Scientist: The target is a DUF2384 domain-containing protein from Gammaproteobacteria, and the site is a mostly helical surface. Our binder is a nanobody, numbered sequentially along its chain.

Target sequence: MTTDIWNPTQKSIQSSYVINMTFLQSIIQLMEDNDSLSVESLLTHEEQQKHRFIMQLPKEQWFAIKDSLSVDDIHLLIKFFTLAEMQFSDWTGKEKSPVIWLTKILRQKGKILEKELLLWIKENSSNKFLPYGAL

Starting binder: EVQLVESGGGLVQPGGSLRLSCAASDYISSLIYVGWYRQAPGKGREFVAAIRRSGKIAYADSVKGRFTISRDNSKNTVYLQMNSLRAEDTAVYYCAAVSKTDSLQEYWGQGTQVTVSS

How do they meet?

Colleague: The binder's CDR1 lies against the target helix bearing T22, Q25, S26 and Q29. CDR2 faces the target's acidic E32, D33 and D73, while CDR3 reaches its F23, L30 and E47. None of these binders has been made or assayed, so all structures and outcomes are computed.

Scientist: Is the Y33R+S54Y candidate predicted to bind more tightly than the start?

Colleague: No, predicted binding is far weaker. Binder Y33 rests against target T22 and Q25, and binder S54 hydrogen-bonds to target Q29 and E32. The candidate has no reliable placement, so its contacts cannot show whether the new charge or the new bulk matters more.

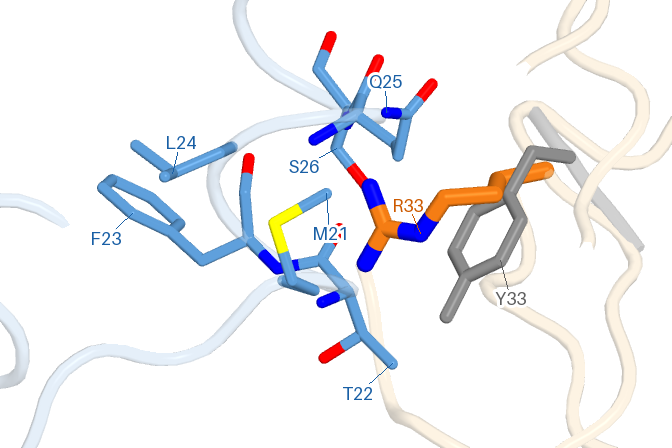
Y33R overlaid on the parent's pose, with the old side chain gray, the new one orange and target residues M21 through S26 blue. Each close-up shows one of several predicted models, with close polar atoms joined by dashes; a bond that most other predictions lack is treated as absent in the text.

Scientist: How does predicted affinity change with D102G?

Colleague: It rises, and this becomes the parent. In CDR3, D102 has no stable contact, while glycine just grazes target T44. Elsewhere, binder Y33 and Y37 gain hydrogen bonds to target T22, and binder Y59 to target S68, though binder K100 loses its salt bridge to target E47. Removing an acid near an acidic surface, or freeing the backbone, may improve the fit.

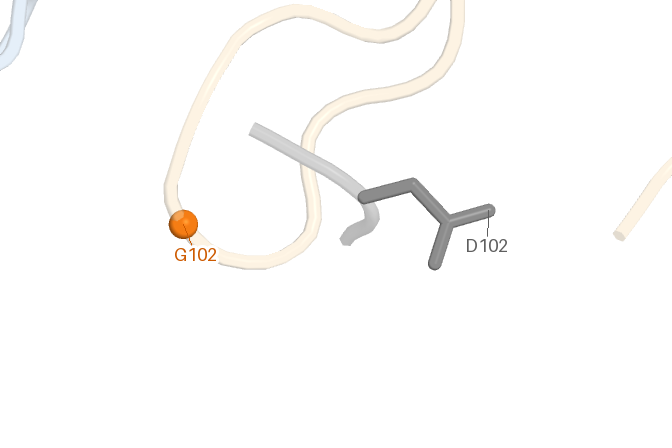
D102G, with the old binder overlaid on the new pose and no target residue close enough to draw.

Scientist: Is R52H+S103T a predicted gain, a loss or neutral?

Colleague: A loss. Histidine at binder position 52 hydrogen-bonds to target Q25 and Q29 but lacks arginine's salt bridges to E32 and D73. Binder T103 sits more closely against target E47 than serine does. The missing bridges are a plausible cause, though the replacements are not separated.

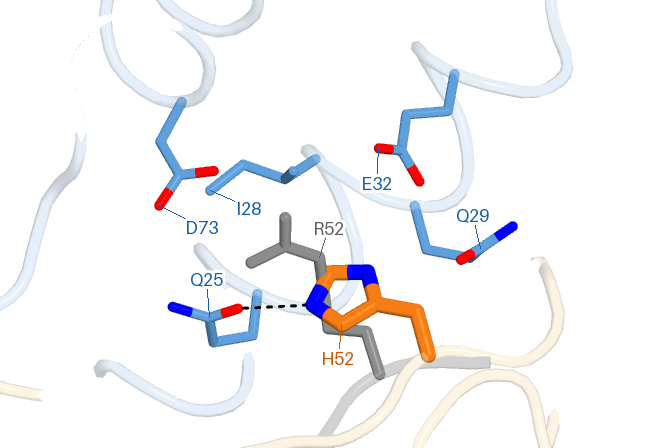
R52H beside target Q25, I28, Q29, E32 and D73.

Scientist: Is modelled binding gained or reduced with S103G+L104N?

Colleague: Greatly reduced. In the parent's CDR3, S103 skims target T44 and E47, while L104 nestles against target F23, S26 and E47. The candidate cannot be placed with confidence. Polar asparagine may be a poor partner for that aromatic ring, and another glycine may loosen the loop.

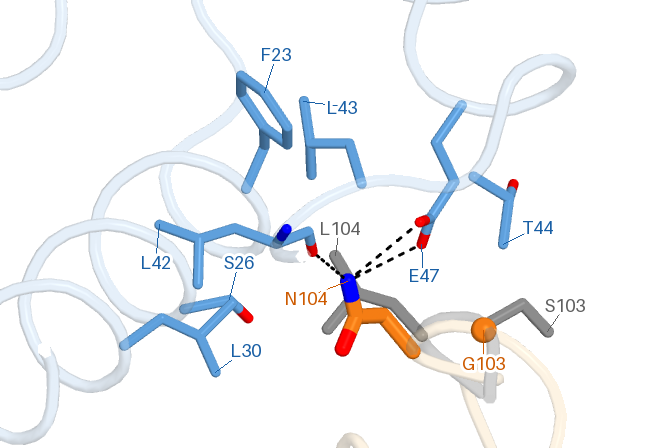
S103G+L104N near target F23, S26, T44 and E47.

Scientist: Should we expect tighter binding from I32V?

Colleague: No, predicted binding is essentially unchanged. The shorter CDR1 side chain still meets target S26 and Q29 but no longer reaches L30, suggesting that this contact is dispensable. The parent keeps isoleucine.

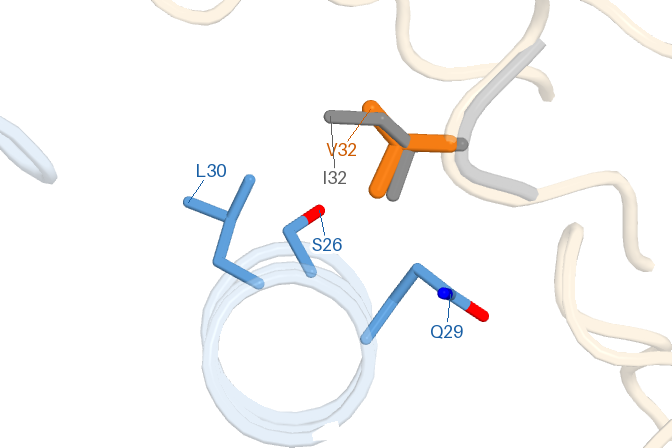
I32V beside target S26, Q29 and L30.

Scientist: What happens to predicted affinity with V98P+S103A?

Colleague: It falls sharply. Both CDR3 positions make only glancing contact before and after. Elsewhere, binder R52 loses its bridge to target E32, binder Y33 its hydrogen bond to target T22, and binder K100 its contact with target L30. Proline restricts the backbone and might shift the loop, but alanine could contribute too.

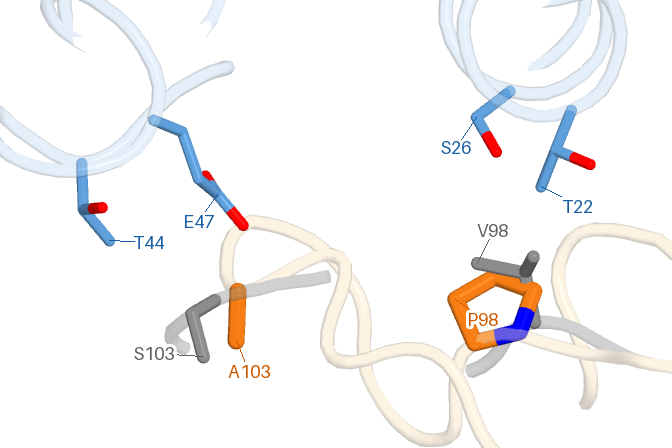
V98P+S103A with target T22, S26, T44 and E47.

Scientist: How would you label Y59R: gain, loss or neutral?

Colleague: Neutral in the prediction, so tyrosine stays. This CDR2 position hydrogen-bonds to target S68 through its backbone, which either residue can supply.

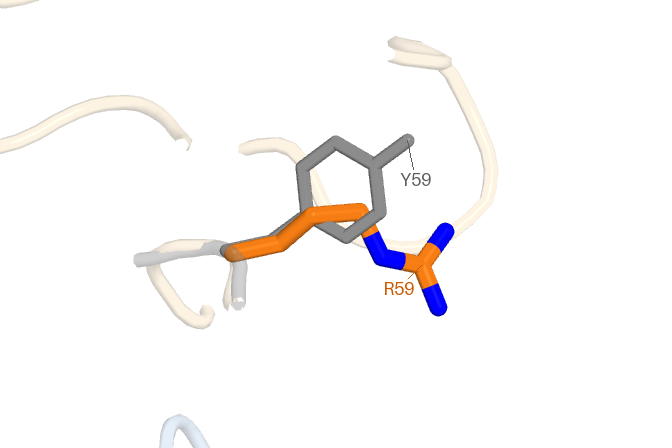
Y59R, with no target residue near enough to be shown.

Scientist: Does R53M strengthen or reduce computed binding?

Colleague: Neither; it is about the same. Methionine preserves this CDR2 position's backbone hydrogen bond and packing with target Q29 while giving up the salt bridge to D33. That bridge seems to add little, though the parent retains arginine.

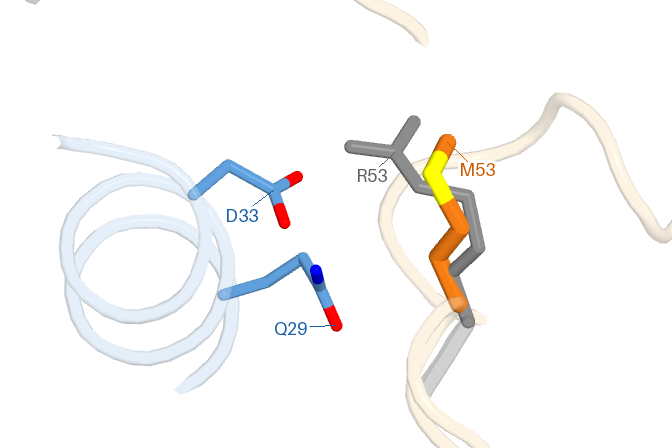
R53M beside target Q29 and D33.

Scientist: Is I57T+S99K predicted to bind more tightly than the parent?

Colleague: Yes, and both replacements carry forward. Neither position 57 in CDR2 nor 99 in CDR3 makes a lasting target contact, before or after, and binder Y33 loses its hydrogen bond to target T22. The contacts do not explain the gain. Extra positive charge might suit this acidic site, but neither replacement can be credited alone.

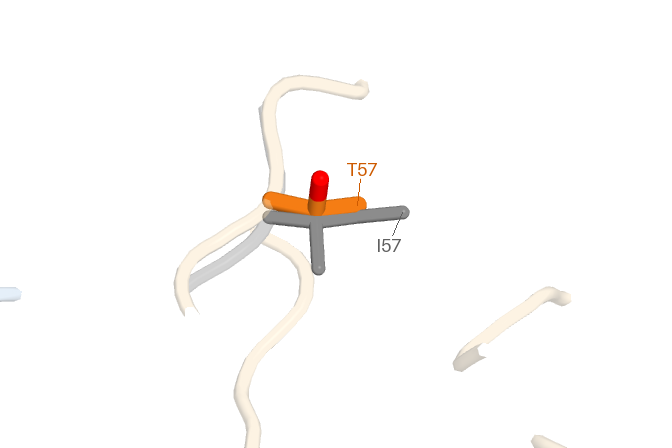
I57T, with no target residue within drawing range.

Scientist: Describe the change in predicted affinity with Y33R+Y59S.

Colleague: It drops steeply. In the parent, binder Y33 lies against target T22 and Q25, and binder Y59 bonds through its backbone to target S68. No dependable pose emerges for the candidate. Suspicion falls on Y33R, shared with the earlier pairing, although both candidates carry a second replacement.

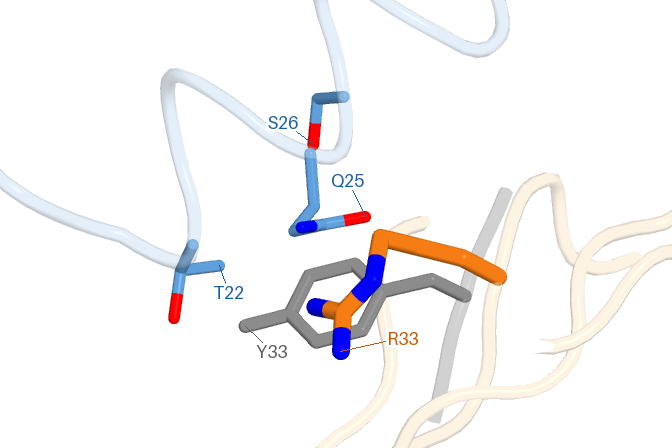
Y33R near target T22, Q25 and S26.

Scientist: Does Y33V count as a gain, a loss or neutral?

Colleague: A predicted gain, making it the new parent. In CDR1, tyrosine contacts target T22 and Q25, whereas valine contacts Q25 and S26. A compact, branched side chain may fit against this helix more comfortably than a large ring.

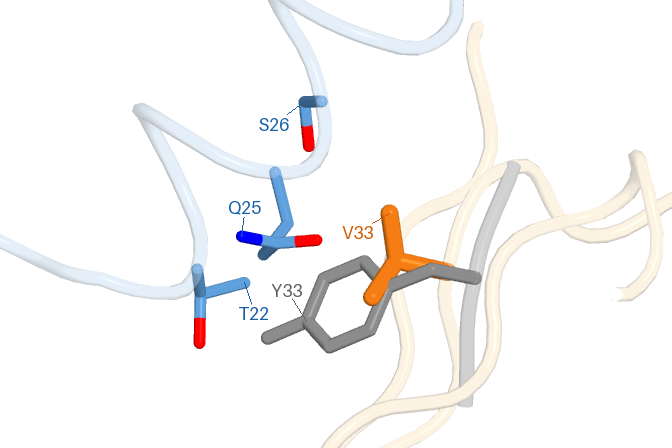
Y33V beside target T22, Q25 and S26.

Scientist: With A50L, is predicted binding gained or reduced?

Colleague: Neither, so alanine stays. Leucine in CDR2 turns a faint touch on target Q25 into real packing. However, binder V33 and L104 lose contact with target S26, and binder D61 with target D67, so the effects may cancel.

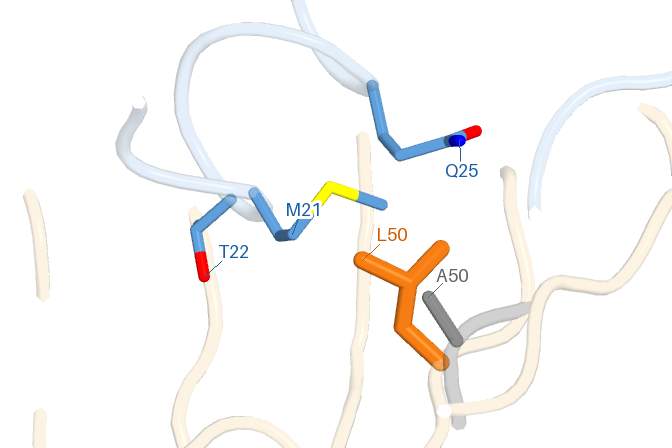
A50L near target M21, T22 and Q25.

Scientist: Does R52L+V98H bind more tightly in the prediction?

Colleague: No, it binds more weakly. Binder L52 still lies against target Q25, I28 and Q29, but loses arginine's hydrogen bond and both salt bridges. Binder H98 adds hydrogen bonds to target T22 and S26, and binder K56 picks up target D73, apparently without compensating. This again suggests a need for R52, without isolating it.

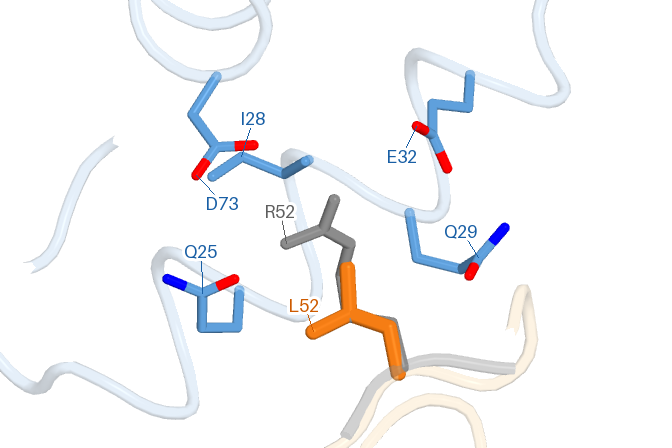
R52L among target Q25, I28, Q29, E32 and D73.

Scientist: What does R53Q do to predicted affinity?

Colleague: It holds steady, and the parent is unchanged. Like methionine, glutamine keeps the backbone bond and packing with target Q29 and loses the bridge to D33. Two quite different neutral side chains now suggest that charge is optional here.

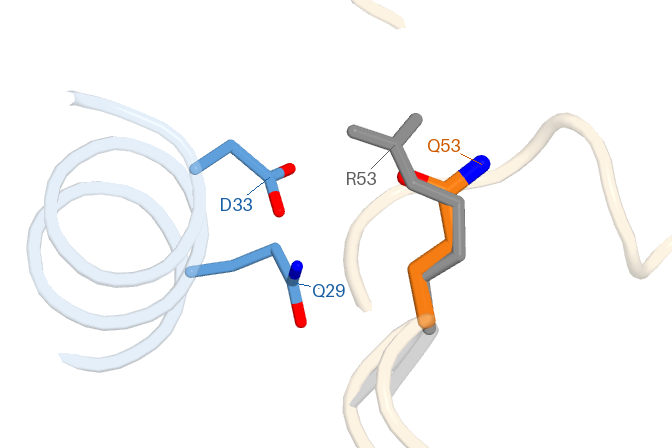
R53Q next to target Q29 and D33.

Scientist: Gain, loss or neutral for S54L+V98L?

Colleague: A predicted loss. Leucine at binder position 54 keeps the backbone bond to target Q29 but has no hydroxyl for serine's side-chain bonds to Q29 and E32. Binder R53 also loses its backbone bond to target Q29, while binder L98 settles against target T22. The thinner polar network may be responsible, though bulk at 98 could also matter.

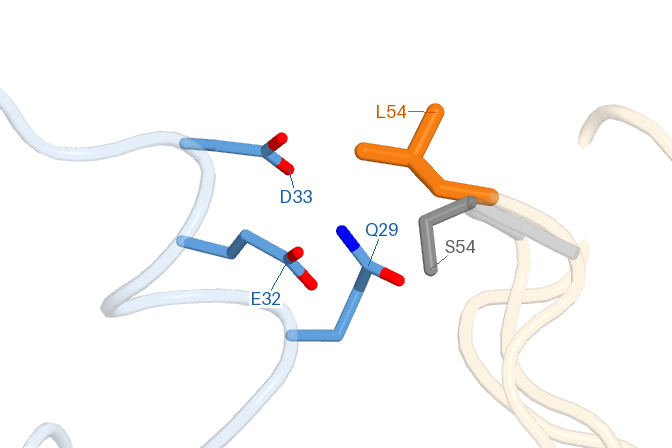
S54L beside target Q29, E32 and D33.

Scientist: Is computed binding gained or reduced with V33R?

Colleague: Reduced, by a wide margin. Arginine keeps contact with target Q25 but loses S26. Binder R52 also stops packing against target Q25, and binder S54 and Y59 lose hydrogen bonds to target Q29 and S68, respectively. Here arginine is the only replacement, suggesting that a long, charged side chain at 33 is enough to unsettle the interface.

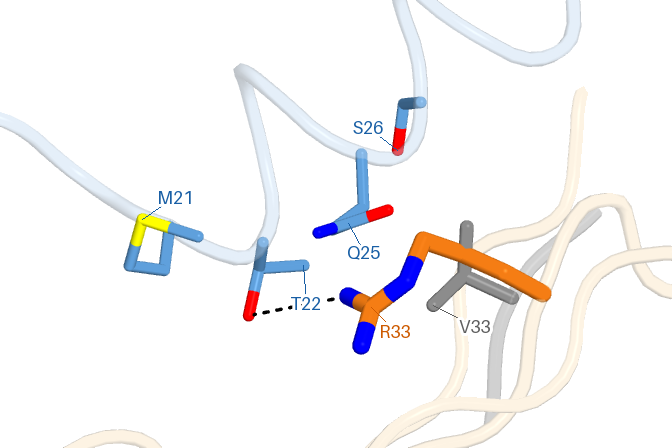
V33R with target M21, T22, Q25 and S26.

Scientist: Is I32Q expected to bind more tightly than the parent?

Colleague: No, predicted binding is much the same, and isoleucine remains. Glutamine keeps the contact with target Q29 and loses S26. Together with valine, it suggests that this CDR1 position tolerates some variation in size and polarity.

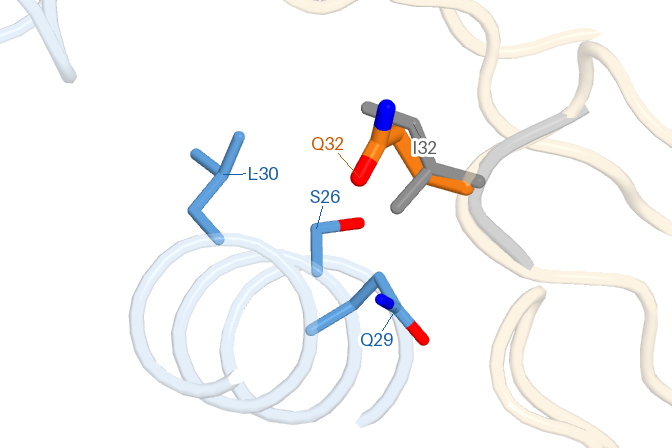
I32Q near target S26, Q29 and L30.

Scientist: How does predicted affinity respond to L104G?

Colleague: It falls. Glycine preserves the CDR3 backbone hydrogen bond to target E47, but leucine's packing against F23, S26 and E47 disappears. Since the bond survives, the loss probably reflects the missing hydrophobic side chain, perhaps along with a floppier loop.

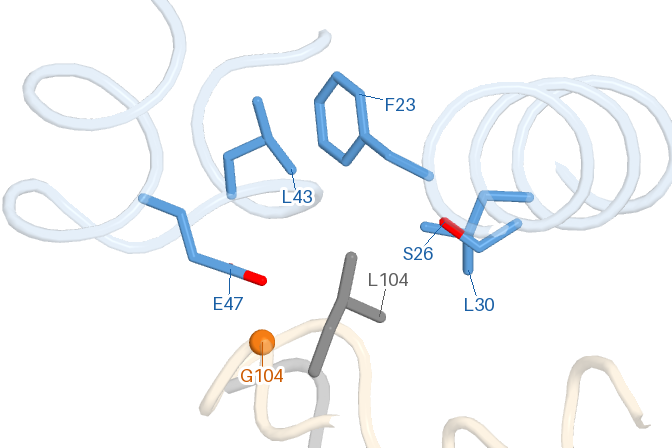
L104G beside target F23, S26, L30, L43 and E47.

Scientist: Which design comes out best overall?

Colleague: The one carrying Y33V+I57T+S99K+D102G. It is predicted to bind far better than the start, with a confidently modelled interface.

Final binder: EVQLVESGGGLVQPGGSLRLSCAASDYISSLIVVGWYRQAPGKGREFVAAIRRSGKTAYADSVKGRFTISRDNSKNTVYLQMNSLRAEDTAVYYCAAVKKTGSLQEYWGQGTQVTVSS

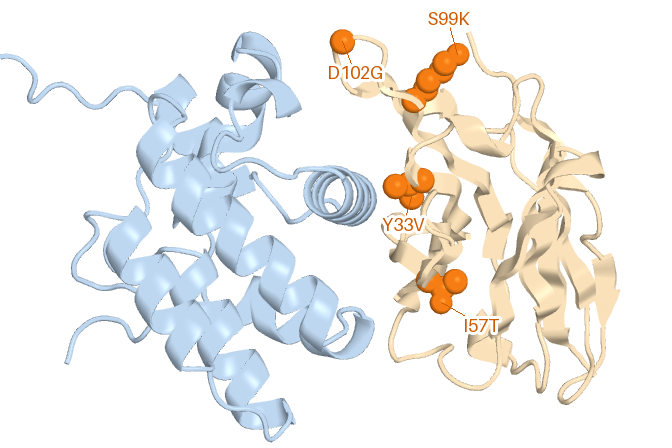
The whole final complex, with the target pale blue, the binder pale orange and the side chains that differ from the start as orange spheres.

Scientist: So what does this target want from a binder?

Colleague: The predictions favor a polar grip from CDR2, with arginine at binder position 52 bridging target E32 and D73, and serine at 54 bonding to target Q29 and E32. Both preferences are inferred from paired replacements. Single replacements support compact valine at binder position 33 against target Q25 and S26, hydrophobic leucine at 104 against target F23, and glycine over aspartate at 102. Binder T57 and K99 are favored as a pair, for reasons the contacts leave open.

Binder positions 32, 50, 53 and 59 tolerate the single replacements tried, so an extra contact or salt bridge does not automatically raise predicted affinity. The predictions argue against arginine at 33 and against stripping the side chain from 104. More tentatively, they disfavor removing the charge at 52, losing the hydroxyl at 54, or putting proline or bulkier residues at 98.